The target was general odorant binding protein 2 from Grapholitini.

Target sequence: MALYWMVTVLLVVGGRMVDGTAEVMSLVTAHFGKALEQCREESQLSPEVLDEFHNFWREDFEVVHRELGCAIICMSNKFSLLQDDARMHHDNMHDYILSFPKGDVLSAKMVELIHNCEKQYDDISDDCSRVVKVAACFKVGATQAGIAPEVAMIEAVLEKY

Starting minibinder sequence: HLTDEQLRQAILSKMAMILQQIEEAKQRVAENGGDNPDDLEELEQVQDNYEFYKALYKIVFED

In silico complex, binder last:
């Protein structure tokens, strides 16, 4: 097996199972993020916004572009994750996360983080602008809570989309 | 950055390694009478690890 050092590091470490939340978040990110393939073709995202999506979980990348918020709305609609007002559908999000192996370790934490972030930005009327700020807030909250995915692996996955 | 084939082979190689770990854990369960709680916990942990990579593979490379 001829692997680059980065590929080997990405996959060799995955033998540890603490509480599984970062692993489930990796599955959720990979699955949700794949919907961009459909939404990217429809929206024709700029290279800068696509780069922001690919590096979403990197701490040195800011999540700021309104266009990414629009893409997240499109992707969320593929899984019925939003209410009519483009805010999270709580029951559907919970069910979505539970559909992944060991999803119960993550579902309540993720729904709570997103809900709290939505409350912080509830005064933003433009859905795309609000959603990108909620996403940035969620990324920070997940990183601080220790439930963000392992970055090198998820970056490699997201770059496919 | 990785090509699709490099990423595919990395995930498949990890899954093959974990399948061997599962077989070894099953052998330890059998050797110790089948009801040792430490052996059963180890087996469950390696099976969960396999399910993670299997799910990841399906997401990335299957519909």
């Amino acid at each position: 097996m001829a692997l680059y050092w980065m590929v080997t590091v990405l996959l060799v470490v995955g033998g540890r199972m603490v509480d599984g939340t970062a692993e489930v978040m990796s599955l959720v990110t990979a699955h949700f993020g794949k919907a961009l393939e459909q939404c990217r073709e429809e929206s024709q995202l700029s290279p800068e916004v696509l780069d922001e999506f690919h590096n979403f979980w990197r701490e040195d990348f800011e999540v700021v572009h309104r266009e990414l918020g629009c893409a997240i709305i499109c992707m969320s609609n593929k899984f019925s994750l939003l209410q009519d007002d483009a805010r999270m559908h709580h029951d559907n999000m919970h069910d979505y996360i539970l559909s992944f192996p060991k999803g119960d370790v993550l579902s309540a934490k993720m729904v709570e983080l997103i809900h709290n972030c939505e409350k912080q930005y509830d005064d933003i009327s433009d859905d795309c602008s609000r959603v990108v700020k909620v996403a940035a807030c969620f990324k920070v909250g997940a990183t601080q809570a220790g439930i963000a995915p392992e970055v090198a692996m998820i970056e490699a996955v997201l770059e496919k989309y | 950055h990785l090509t699709d084939e490099q990423l595919r082979q990395a995930i498949l190689s990890k899954m093959a390694m974990i399948l061997q770990q599962i077989e070894e854990a099953k052998q330890r369960v059998a050797e110790n009478g089948g009801d040792n709680p430490d052996d059963l916990e180890e087996l469950e942990q390696v099976q969960d690890n396999y399910e993670f990579y299997k799910a990841l593979y399906k997401i990335v490379f299957e519909d």

All complexes were modelled, and all binding outcomes were predicted from them rather than measured.

The first design combined H1L, L2D and L7E. Binder H1 had hydrogen-bonded to target E159, L2 had grazed A156, and L7 had rested against A156, V157 and K160. The prediction was a worse binder than the starting design, which remained the incumbent. The pose shifted, the first two residues held no steady contacts, and E7 met target M6 and formed a salt bridge with K160, apparently too little compensation.

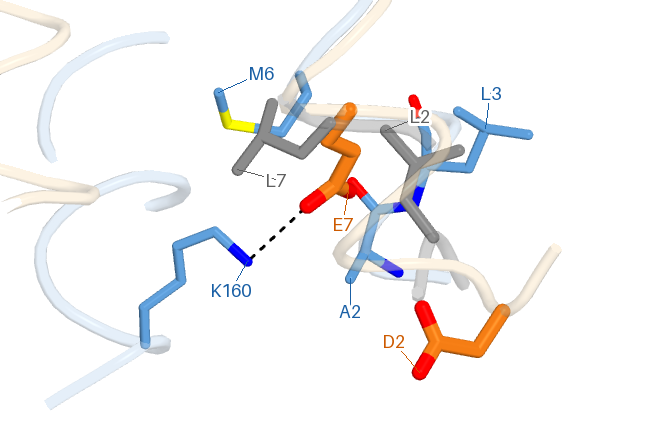
L7E and L2D near target M6 and K160, with the old binder laid onto the new pose (old side chains gray, new ones orange, target residues blue). Throughout, dashed lines are the polar contacts of just the one model drawn; the discussion ignores those that don't recur across predictions.

L7E was next joined by F52R and V60E. Binder F52 had contacted target E23, S26, L27 and M153, and V60 had contacted V157 and K160. The model suggested that these mutations left affinity far lower than before. No reliable pose emerged, plausibly because three hydrophobic interface residues had become charged.

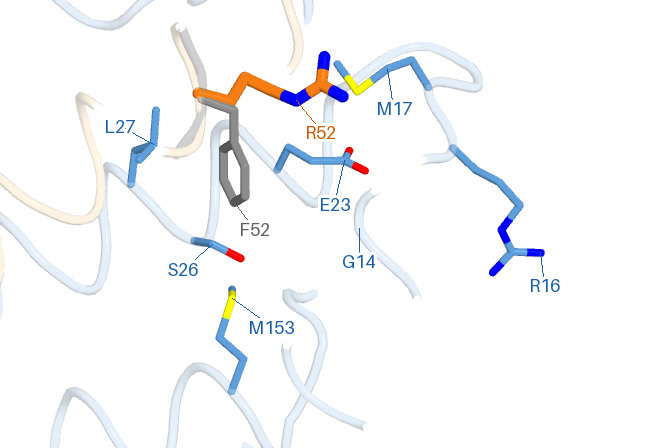
F52R laid onto the earlier pose, near target E23, S26, L27 and M153.

F52K replaced the same phenylalanine, alongside Q6V and E51L at positions without steady target contacts. This variant's predicted affinity was far below the incumbent's. The binder could not be placed with confidence, perhaps because lysine suited the nonpolar surface of target L27 and M153 poorly.

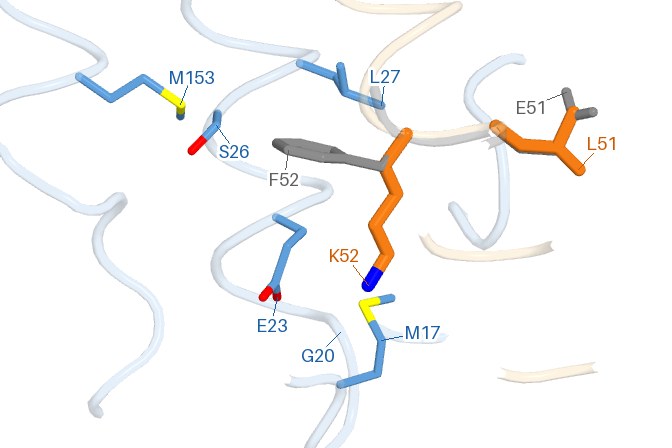
F52K and E51L laid onto the earlier pose, near target E23, L27 and M153.

F52V put a small hydrophobic residue in the ring's place, while Q6N and I11V altered residues lacking stable contacts. Under these mutations, computed affinity held about steady, and the incumbent stayed. In a shifted pose, V52 kept target E23 and L27 and exchanged S26 and M153 for V24, P101 and K102. The new contacts may have offset the losses.

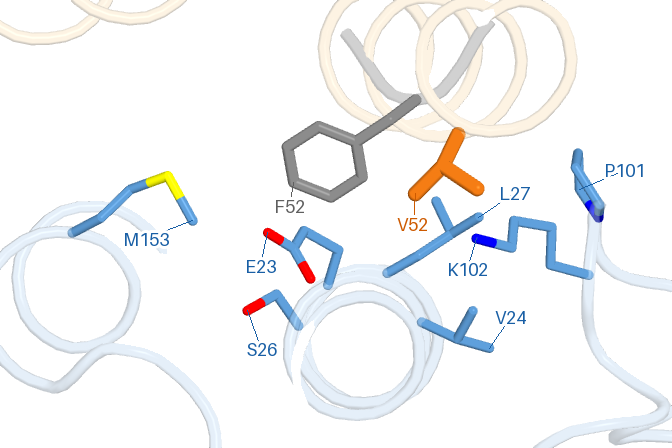
F52V among target E23, V24, S26, L27, P101, K102 and M153.

V60P alone replaced the valine lying against target V157 and K160. It greatly weakened predicted binding and left the pose uncertain. Proline lacks the amide hydrogen that helical bonding requires, so it may have distorted the end of the binder's second helix.

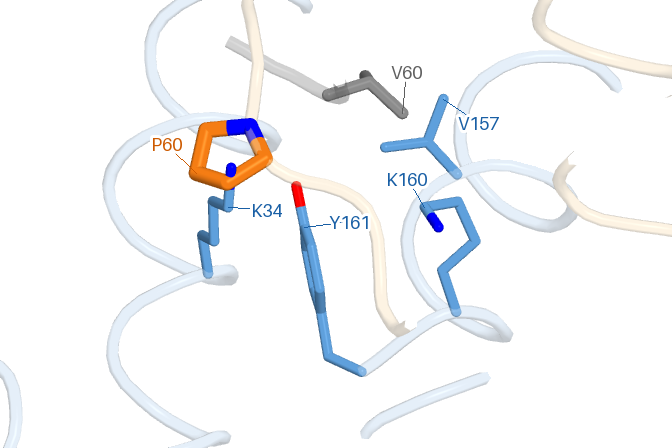
V60P laid onto the earlier pose, near target K34, V157 and K160.

L7M, K14I and A55P came together. Binder L7 had lain against target A156, V157 and K160, K14 against V12, and A55 against L27 and P101. The result was a far worse predicted binder, without a dependable pose. Proline within the second helix was the likeliest cause, although its effect was not isolated.

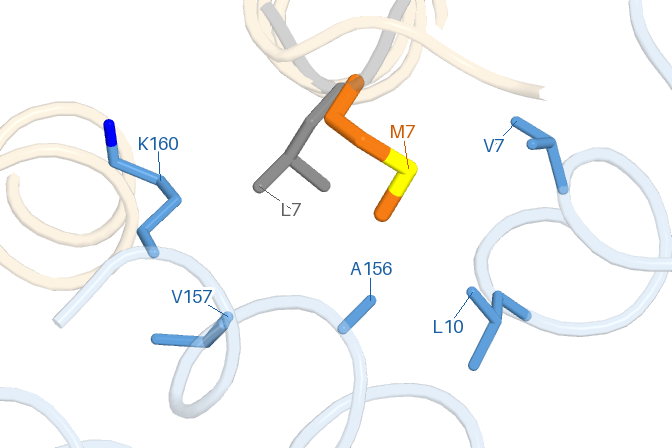
L7M laid onto the earlier pose, near target A156, V157 and K160.

Another design carried H1S, N49Q and I59L. Binder H1 had bonded to target E159 and N49 had lacked a steady partner, while I59 had contacted L27, A30, H31 and F100, with a backbone hydrogen bond to K34. Modelling suggested lower affinity than before. The pose shifted, S1 only brushed E159, and L59 retained just A30 and H31, suggesting that isoleucine's branching fitted this site better.

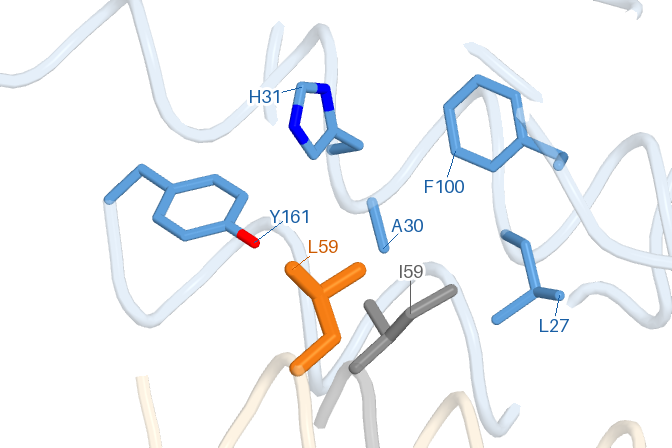
I59L beside target L27, A30, H31 and F100.

F52Y added a hydroxyl to the ring facing target E23, S26, L27 and M153. The variant's modelled affinity was higher, and it became the incumbent. Y52 gave up M153 but kept the other three contacts and hydrogen-bonded to S26. Tyrosine probably suited this partly polar patch by adding a bond while preserving most of the ring's packing.

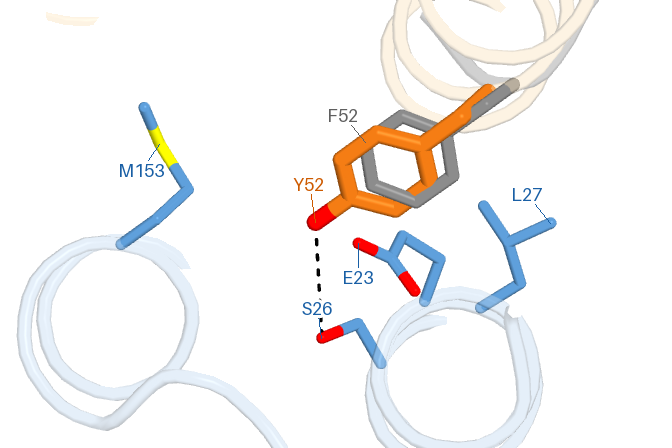
F52Y beside target E23, S26, L27 and M153.

L2M and K54D were made on this background, where binder L2 had only skimmed target A156 and K54 had no steady partner. Under the pair, predicted affinity went up, and both were carried forward. Neither position gained contacts, although binder E51 now met target P101 and D4 regained packing against K160. The mutated residues' own contacts did not explain the gain.

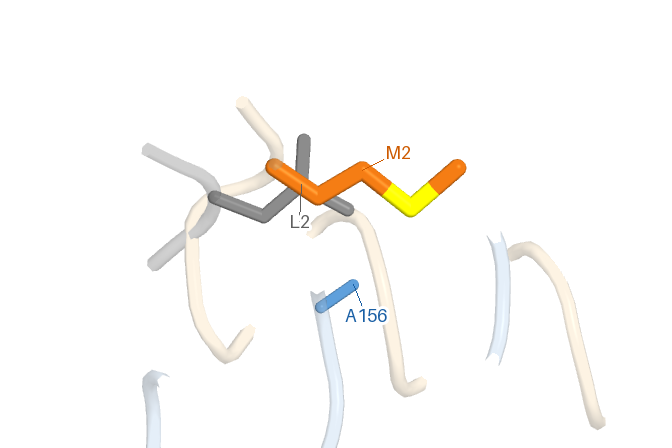
L2M beside target A156.

Y52L and F61M removed two aromatic rings, one facing target E23, S26 and L27 and the other K160. Together they sharply weakened computed binding. L52 met E23, V24 and P101, M61 made no lasting contact, and binder I59 lost target F100. The broad rings may have helped to seat the second helix.

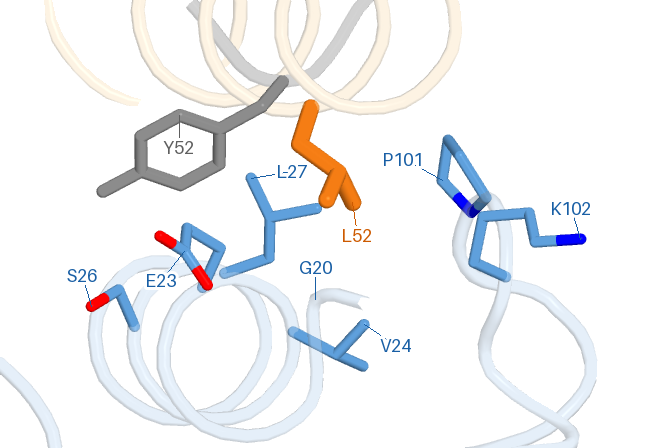
Y52L among target E23, V24, S26, L27 and P101.

A55G was paired with I59L. Binder A55 had touched target L27 and P101, and I59 had spanned L27, A30, H31 and F100. The prediction was a much worse binder. G55 scarcely reached L27, and L59 again kept only A30 and H31. Reduced packing around L27 probably contributed, as might glycine's tendency to loosen helices.

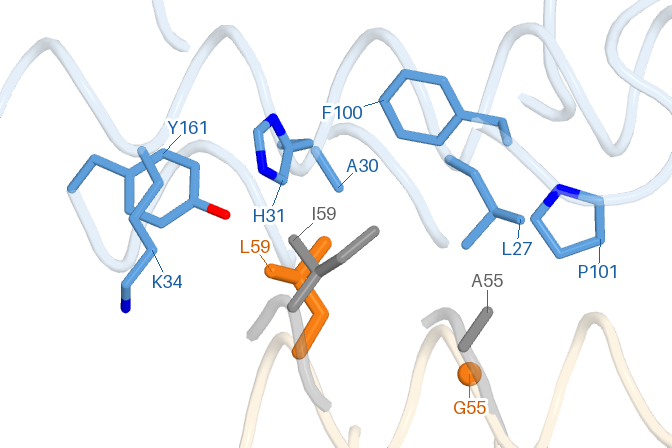
I59L and A55G near target L27, A30, H31, F100 and P101.

H1E, L56H and V60A changed residues that had engaged, respectively, target E159, the L27 and M153 pair, and V157 with K160. The model put affinity far below the incumbent's. The pose shifted, E1 nearly lost E159, and A60 lost V157. New hydrogen bonds from H56 to S26 and from the A60 backbone to K160 apparently could not repay the lost packing, which included contacts with target F100 and P101.

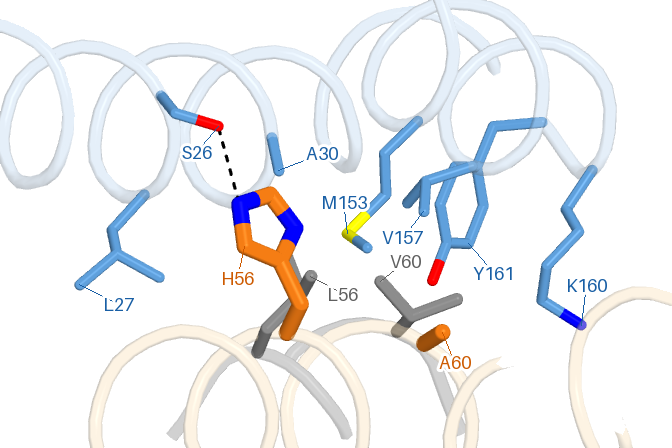
L56H and V60A near target S26, L27, M153, V157 and K160.

M15R, I18A and L19Q altered three residues of the first helix that had made no steady target contact. The variant's expected affinity exceeded the incumbent's, and all three mutations were kept. The new residues also stayed off the target, but binder I11 gained contact with target M153. Reducing hydrophobic bulk outside the interface may have adjusted how the helix sat, though no single mutation could be credited.

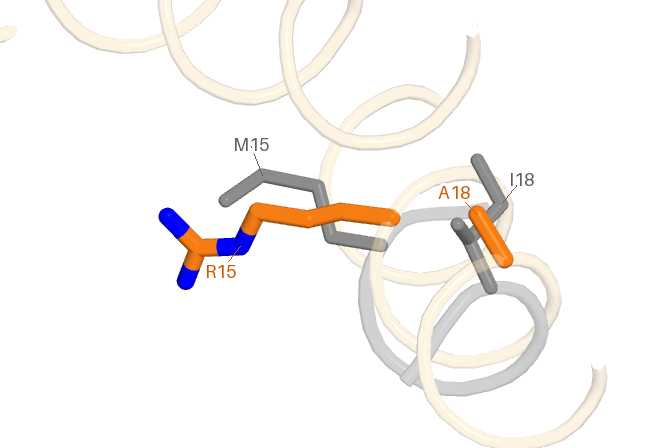
M15R and I18A, with no target residue near enough to draw.

D4M, Y52T and D63G followed. Binder D4 had formed a salt bridge with target K160, Y52 had hydrogen-bonded to S26, and D63 had lacked a stable partner. Under these mutations, predicted affinity fell steeply. In a shifted pose, M4 touched K160 without pairing charges, and T52 reached only E23 and L27. Losing both polar interactions, along with the salt bridge from binder D48 to target K102, probably mattered.

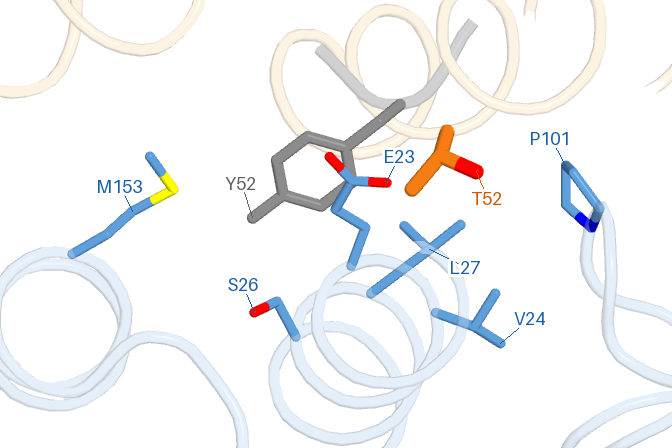
Y52T near target E23, S26 and L27.

I59H alone replaced the isoleucine set among target L27, A30, H31 and F100. It greatly weakened modelled binding. H59 hydrogen-bonded to target Y161 and the A30 backbone but lost L27 and F100, implying that nonpolar fit mattered more here than added polar bonds.

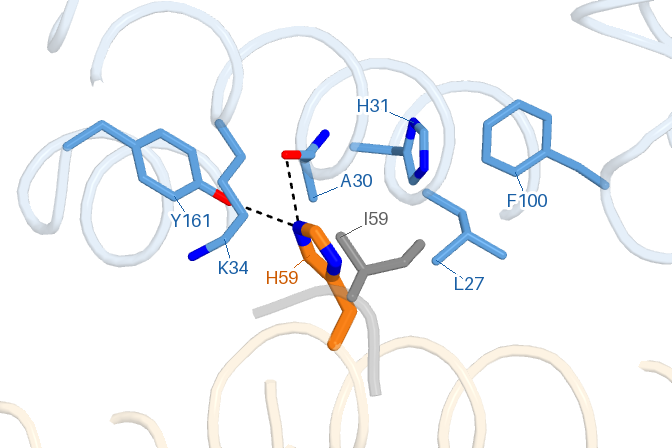
I59H among target L27, A30, H31, K34, F100 and Y161.

E51Y, Y52F and L56M were then combined. Binder E51 had touched target P101, Y52 had bonded to S26, and L56 had lain against L27 and M153. The computed outcome was a worse binder. Y51 left P101 and F52 lacked the hydrogen bond, although M56 added S26 and A30 to its contacts. The decline was consistent with the earlier benefit of the hydroxyl at position 52.

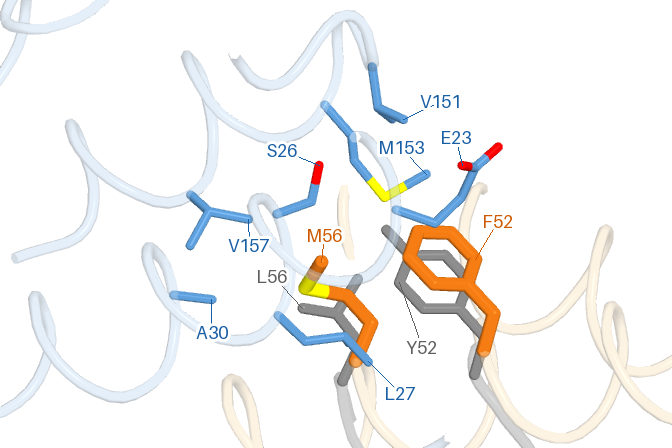
L56M and Y52F near target E23, S26, L27, A30 and M153.

L7Y enlarged the residue resting on target A156 and V157. The model suggested that it left affinity much lower than before. Y7 kept both contacts and hydrogen-bonded to the M153 backbone, but binder I11 lost M153 and Y52 lost its bond to S26. The larger ring may have disturbed the fit elsewhere.

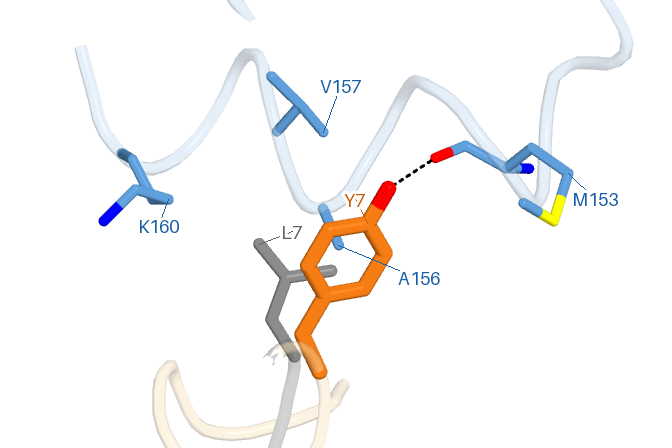
L7Y beside target M153, A156, V157 and K160.

I11G and V60A shortened one side chain touching target M153 and another touching V157 and K160. Compared with the incumbent's, this variant's predicted affinity was far lower. A60 kept both neighbours, but G11 lost M153 and binder L7 lost V157. Thinner hydrophobic packing and a more flexible first helix were plausible causes.

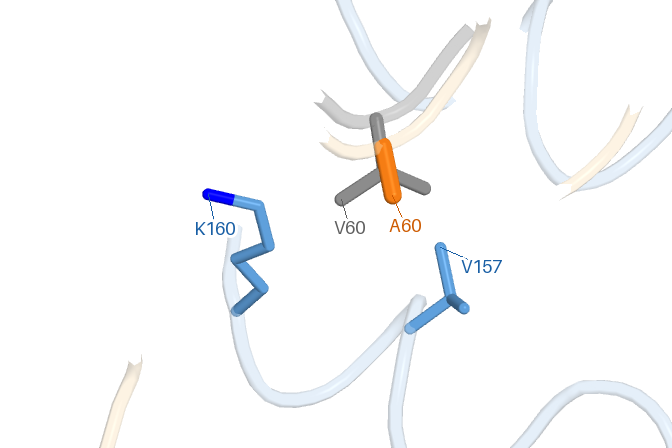
V60A near target V157 and K160, with the old binder laid onto the new pose.

The best design overall carried L2M, M15R, I18A, L19Q, F52Y and K54D. It was predicted to bind far better than the starting design, with a confidently modelled interface.

Final sequence: HMTDEQLRQAILSKRAMAQQQIEEAKQRVAENGGDNPDDLEELEQVQDNYEYYDALYKIVFED

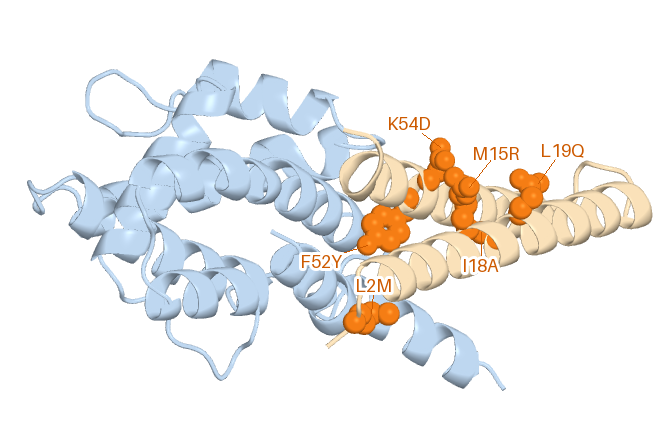
The final complex, with the target pale blue, the binder pale orange and side chains differing from the start as orange spheres.

The predictions favored a closely fitted hydrophobic face supported by a few polar interactions. On the binder's second helix, this meant tyrosine at 52 to bond with target S26, alanine at 55 and leucine at 56 against L27, isoleucine at 59 to reach F100, and valine at 60 and phenylalanine at 61 by K160. On the first helix, it meant aliphatic L7 and I11 against target A156, V157 and M153. Binder H1, D4 and D48 supplied polar partners for target E159, K160 and K102, and less hydrophobic residues at 15, 18 and 19 were favored as a group.

Only positions 7, 52, 59 and 60 were tested singly, so the other preferences were less certain. The predictions disfavored designs that put proline or glycine in the helical interface, placed charges at hydrophobic contacts, replaced I59 even with leucine, or gained hydrogen bonds at the cost of the surrounding fit.